# Binder design for an IclR family transcriptional regulator

Target, an IclR family transcriptional regulator: MSAEKTLEILEQFDFESRTLSVPELAAKLQQPQSSVYRHMRVLKEKGYIIEYSPGLYSLGYIFLKLAKIVKMDIDLPVVSQEAMRELTRSTGETSILLVPSNLQAVCLAAVPSGHPIKVSSEQGNIVPIYGGASSKALLAYMGDQVVEELYLSGTVKKHTDQTILDLGDMLHHLEEIRQKGYSFSDSEIDYGVISYGMPIFDSDNKLVASLSVAGPKERMEKKEMNEIVHTIKIAVKKIENQL

Starting binder: GLEADLKNGSKILVSIKKDEDGKLYADITIISNGKKEKFKQPIDDPKYKKDHSKLVLKIKKKIEKILGL

Folding the sequences together gives this model.
């Protein structure tokens, strides 16, 4: 019994074909029904398919376990690397990948701009979660209780005249980020740095990170905002497709 | 913060900040051979208040000249 043919049966299941019969599988694979049935019997015995109703089969619950195992081994910086390099090459500016950690944000990866003068960021850097586009893209999806705790605990400090110090103002800005799908920051932590950012979600719609581009204000002001936002969205989608 | 590479492979980091009087200054860190040196420099020239990349480039060149690079 060919392992290749058994695996080809599994490959016929798709979002538009979640249940399949033996006649349907035989037609799709151009195989005798008897051959398909023999392979289906093995798959069913091992839990890879289940009989959803008489004569109709769906993928088995063992795939939930296998998916969980695979997700435990996903290294977010590794899967993001190519998309981040492409983002930096396309925009000319530093790309930054952040994750939330407690009431702070941690840089998991950065791709430096090719320009001699550029925004500094590197793996392991810890930054305020309440300022900058990457940080706000995270905070927008962490829940209002987290934002309230951040502002009422005395953690928020003034870094510049542009730092958002008022809880109500921050909640308003975060709602705008959720509506627009991207974040923007001008000089919120350091004067003269502009950034744009977006959240990254896994296949369960859980926030896992944020991706941004950041550069000196003088260069960033010359760039078309819609083009930057579009380019980040492409990179985010490439990363999300691997999560 | 902004950064630039020096000719010898060292790195400078520059953050633009305000003091208690509202005056802008550059907070400069030089990283060389695992050693860090920190400086603060006022920003008085209006040209550099508006173009921080030019300021960082000026700082880079000044440090390189001092180091003989």

All structures, and all verdicts on whether binding improves, worsens or holds, are computed rather than measured.

## Step 1

Q: What do the binder's loop mutation D51N and helix 2 mutations H52Q and V56R do?

A: The calculation strongly disfavors them, so the starting binder remains the parent. Originally, D51 lies against target E218, H52 hydrogen-bonds to target Y191's backbone, and V56 touches target I117. The variant cannot be placed reliably, but arginine probably suits nonpolar I117 poorly.

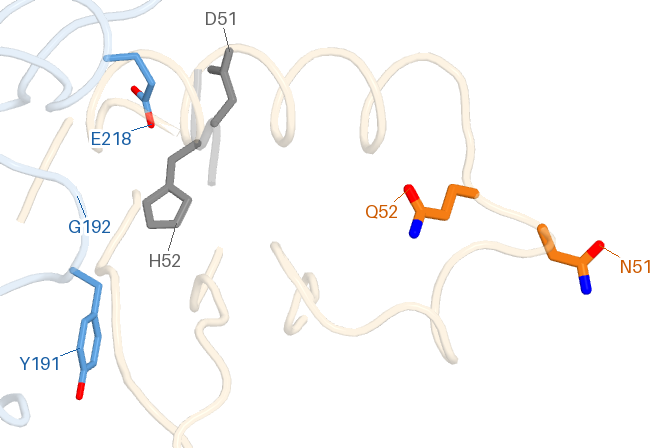
H52Q and D51N on the parent's pose near target Y191, G192 and E218, with old side chains gray, new ones orange and target residues blue. Each close-up shows one of several predicted models, with close polar atoms joined by dashes; only those that persist from model to model count as bonds in the text.

## Step 2

Q: How do D5N (strand 1), L24F (strand 3) and V56A fare?

A: This variant is predicted to bind more weakly. F24 leans more fully on target Y191, but N5 loses the salt bridge to target K118, and the smaller A56 no longer reaches target I117.

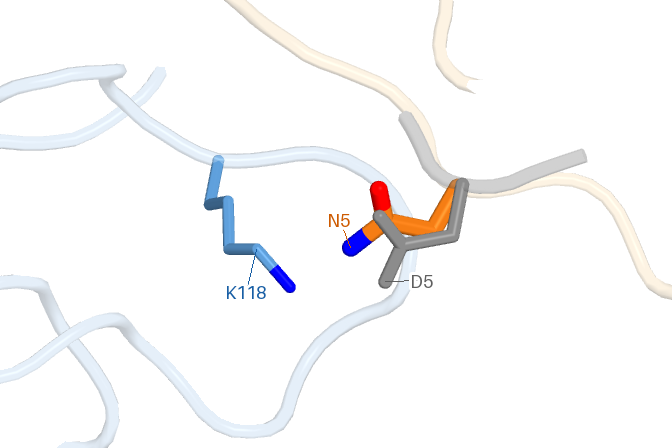
D5N beside target K118.

## Step 3

Q: What follows from L2M (strand 1), I16V (strand 2) and H52N?

A: A weaker binder is expected. M2 keeps target P216 but trades I117 and V119 for K118, suggesting a poorer hydrophobic fit. V16 preserves its predecessor's contacts, while N52 loses the backbone hydrogen bond to target E218.

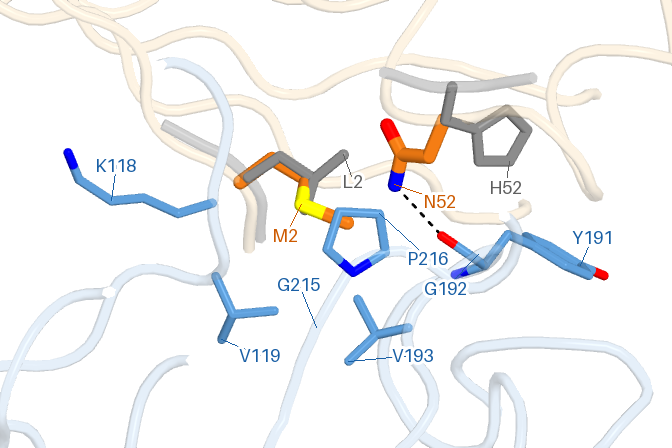
L2M and H52N near target V119, Y191 and P216.

## Step 4

Q: What about L2D with I16H?

A: Binding is far less likely, by the model, and no dependable pose emerges. Burying aspartate's charge where leucine meets target I117, V119 and P216 is probably costly, though H16 may contribute.

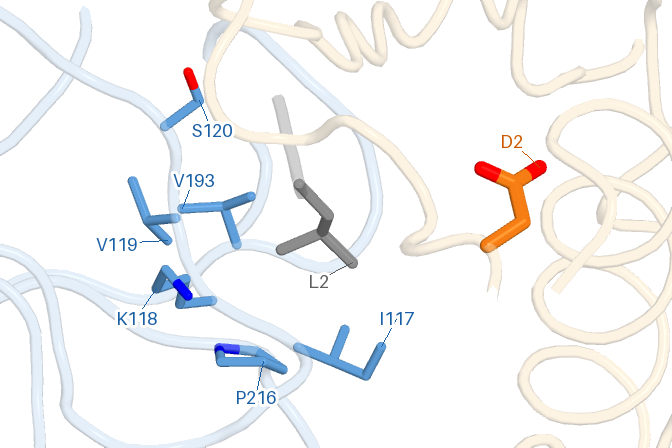
L2D on the parent's pose near target I117, V119 and P216.

## Step 5

Q: What do I16T, K50S (helix 1) and S53I (helix 2) change?

A: The calculation favors this combination, which becomes the parent. Where serine touched only target I117, the larger, nonpolar I53 also reaches P216 and R219, plausibly burying more surface. T16 retains backbone pairing with target Y191, and position 50 still only grazes target E218.

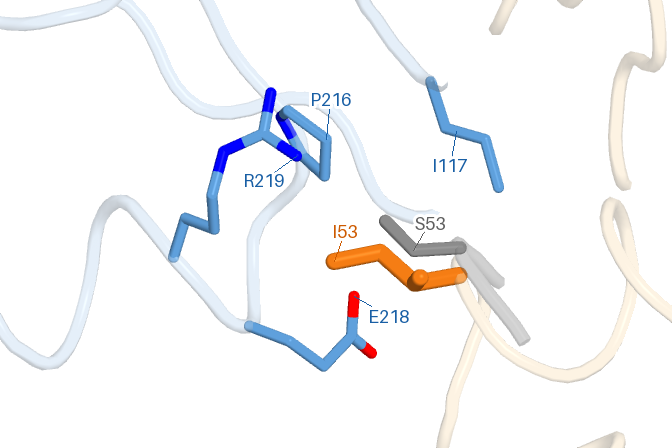
S53I among target I117, P216, E218 and R219.

## Step 6

Q: How does H52L with I53E compare?

A: It is predicted to bind much more weakly, despite a salt bridge from E53 to target R219. L52 loses the hydrogen bonding to target E218, and binder T16 loses its backbone pairing with target Y191. Glutamate may also sit uneasily beside nonpolar target I117 and P216.

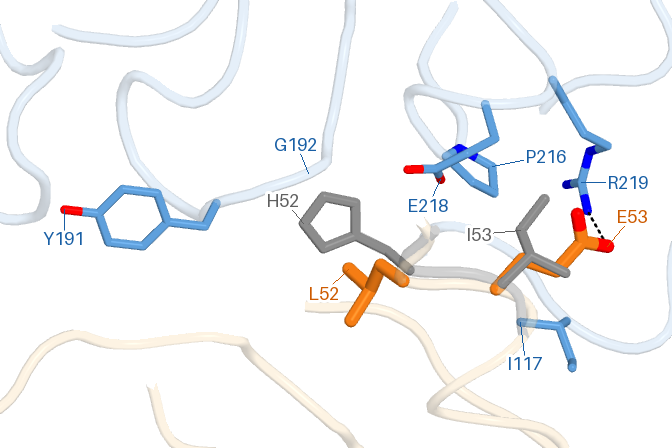
I53E and H52L near target I117, E218 and R219, with the parent overlaid on the new pose.

## Step 7

Q: What happens with L2A, H52N and I53R?

A: The result is far inferior by the score, and its placement is uncertain. Judging from the parent, alanine would underfill the hydrophobic patch, while R53 would bring positive charge near target R219.

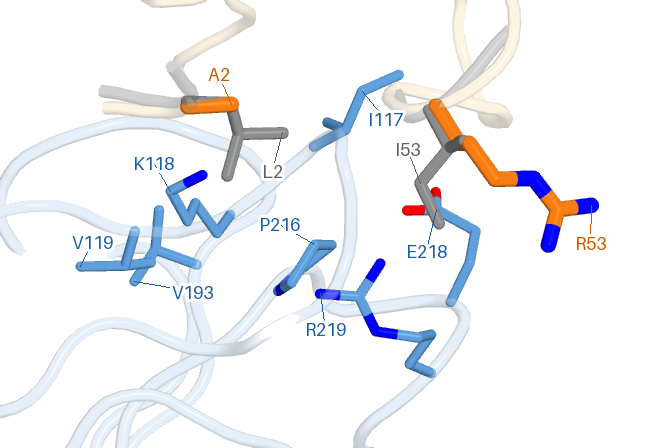
I53R and L2A on the parent's pose near target I117, P216 and R219.

## Step 8

Q: What is the effect of E3D (strand 1) and V56N?

A: A much weaker binder is expected, with no trustworthy pose. Parent E3 pairs with target K118's backbone and hydrogen-bonds to target S120. Aspartate may be too short to reach S120, and asparagine too polar for target I117.

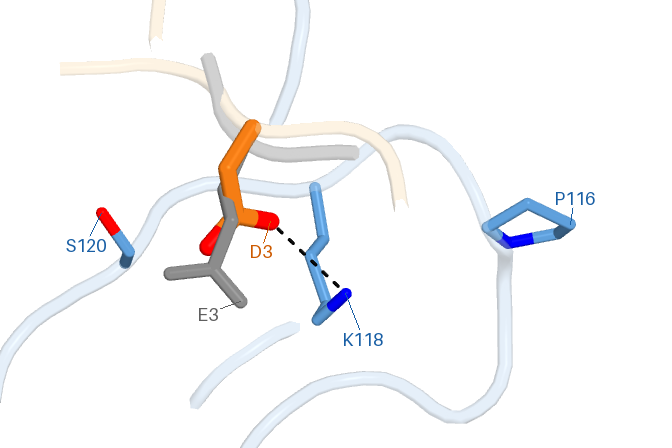
E3D near target P116, K118 and S120.

## Step 9

Q: How do N-terminal G1M and helix 2 mutation K58M fare?

A: The design is predicted to bind more tightly and becomes the parent. M1 keeps the backbone hydrogen bond to target D190 and adds backbone pairing with target S120, perhaps because methionine is less flexible than glycine. Position 58 makes no lasting contact either way, though an indirect contribution remains possible.

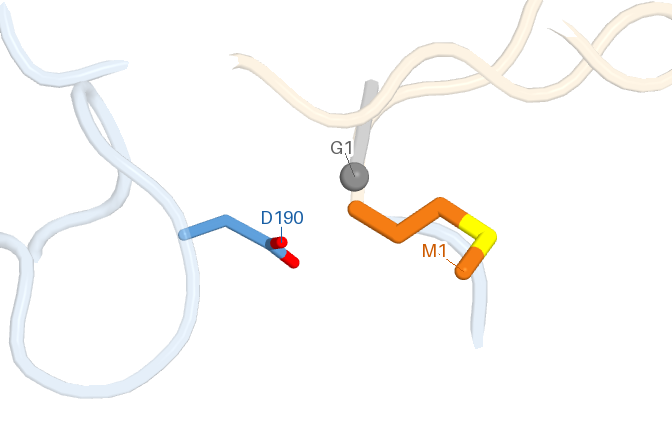
G1M beside target D190.

## Step 10

Q: What do L2A, D51S and I53N do together?

A: They are heavily disfavored by the calculation, which finds no convincing pose. Parent L2 and I53 both cover target I117 and P216, so shrinking one and making the other polar probably undermines the same patch.

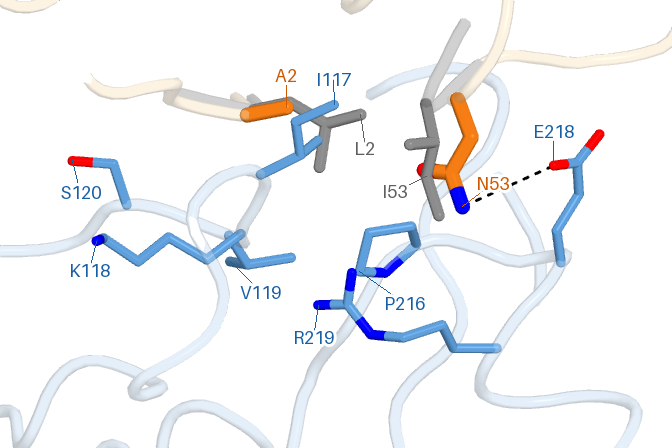
I53N and L2A near target I117, V119, P216 and R219.

## Step 11

Q: What comes of S15H (strand 2), H52Q and L57V (helix 2)?

A: By the model, binding is less likely. H15 presses against target D190, while binder K17 loses its salt bridge to D190 and binder T16 its pairing with target Y191. The added bulk may displace strand 2. Q52 also loses contact with Y191, whereas V57 still reaches target I117.

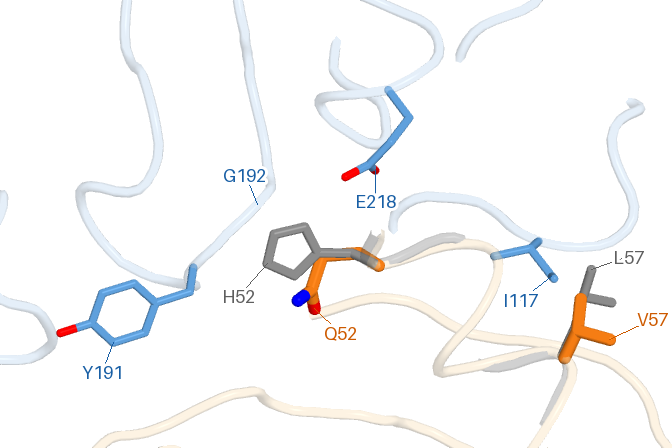
H52Q and L57V near target I117, Y191 and E218, with the parent overlaid on the new pose.

## Step 12

Q: What about L24F with K36R (strand 4)?

A: Predicted binding is about the same, and the parent stays. Either side chain at 24 rests against target Y191, and position 36 makes no persistent contact. This suggests that step 2 suffered from D5N, V56A or both.

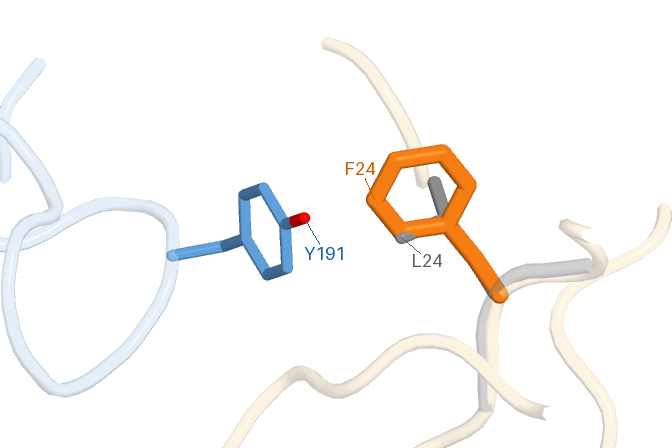
L24F beside target Y191, with the parent overlaid on the new pose.

## Step 13

Q: How do the reversions T16I and S50K compare?

A: They are roughly level by the score and are not kept. Position 16 still pairs with target Y191 through its backbone, and position 50 remains peripheral. S53I therefore probably drove the gain in step 5.

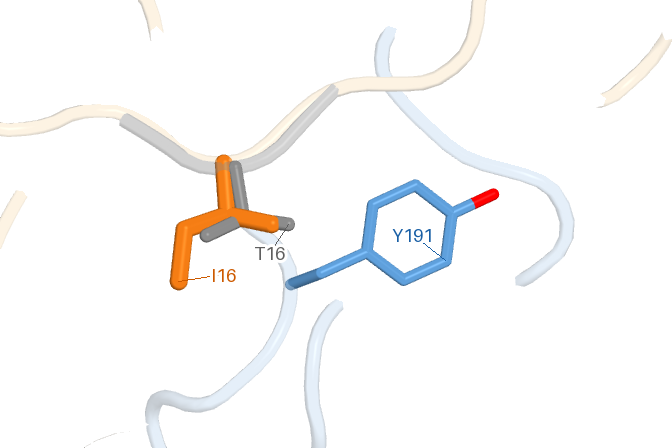
T16I beside target Y191.

## Step 14

Q: What results from K18M (strand 2) and H52F?

A: The variant is expected to be a weaker binder. Neutral M18 cannot keep the salt bridge to target D161. F52 touches the same target residues as histidine but cannot offer a side-chain hydrogen bond to target E218. Binder I53 also slips from target I117 and R219.

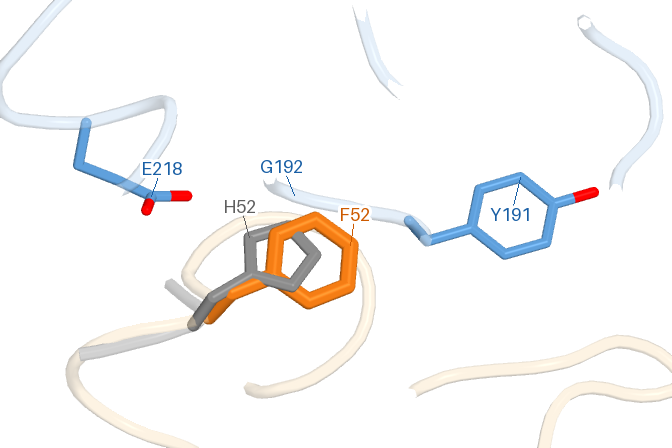
H52F near target Y191, G192 and E218.

## Step 15

Q: What do M1G and D51E change?

A: The pair is disfavored by the calculation. Glycine gives up the backbone pairing with target S120, mirroring step 9. E51 no longer rests against target E218, yet their negative charges remain close.

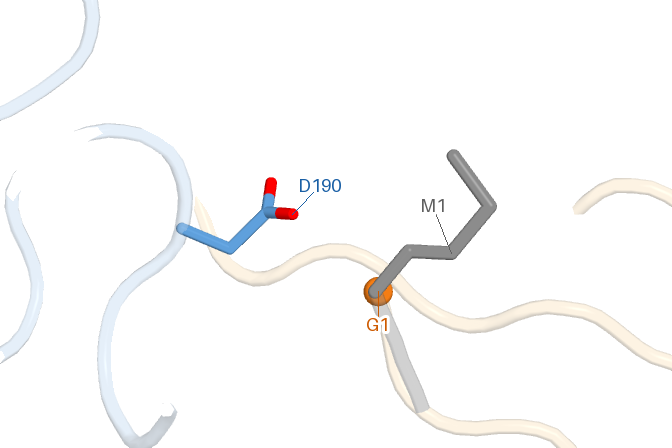
M1G beside target D190, with the parent overlaid on the new pose.

## Step 16

Q: How do M1K, S15H and D51Y fare?

A: Much weaker binding is predicted. K1 preserves the backbone hydrogen bonds, but Y51 only brushes target E218. As in step 11, binder T16 and K17 lose their polar links to target I189, D190 and Y191, which casts suspicion on the shared S15H without isolating it.

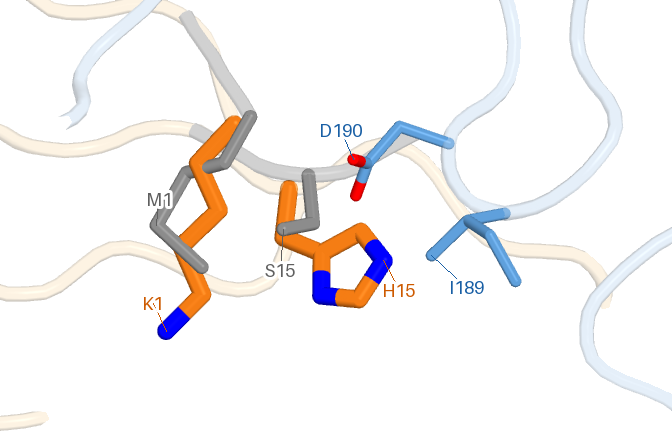
M1K and S15H near target I189 and D190.

## What the target wants

The best design comes from step 9. It carries G1M, I16T, K50S, S53I and K58M, and is predicted to bind far more tightly than the start.

Final binder: MLEADLKNGSKILVSTKKDEDGKLYADITIISNGKKEKFKQPIDDPKYKSDHIKLVLMIKKKIEKILGL

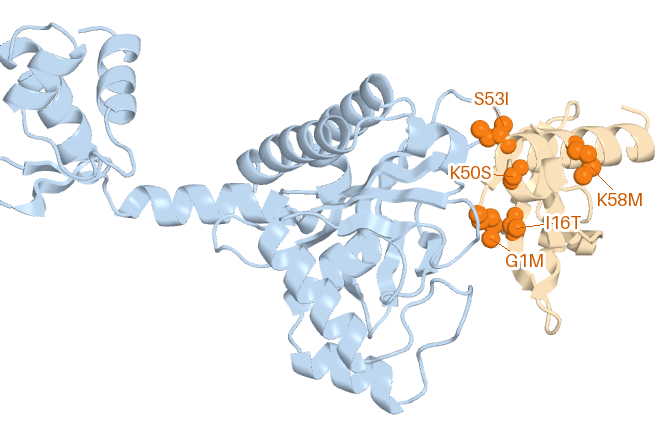
The final complex, with the target pale blue, the binder pale orange and mutated side chains as orange spheres.

The predictions favor hydrophobic cover for target I117 from binder L2, I53, V56 and L57, with L2 and I53 also reaching target P216. They favor backbone pairing from binder M1, E3 and T16 to target S120, K118 and Y191 respectively; threonine or isoleucine appears to serve at 16. They also favor keeping binder K17 and K18 opposite acidic target D190 and D161, and histidine at 52, which combines ring contact with hydrogen bonding to target E218.

Since mutations came in groups, the cautions are inferences: avoid small or charged residues at binder positions 2 and 56, polar or charged ones at 53, replacements for H52, and added bulk at 15.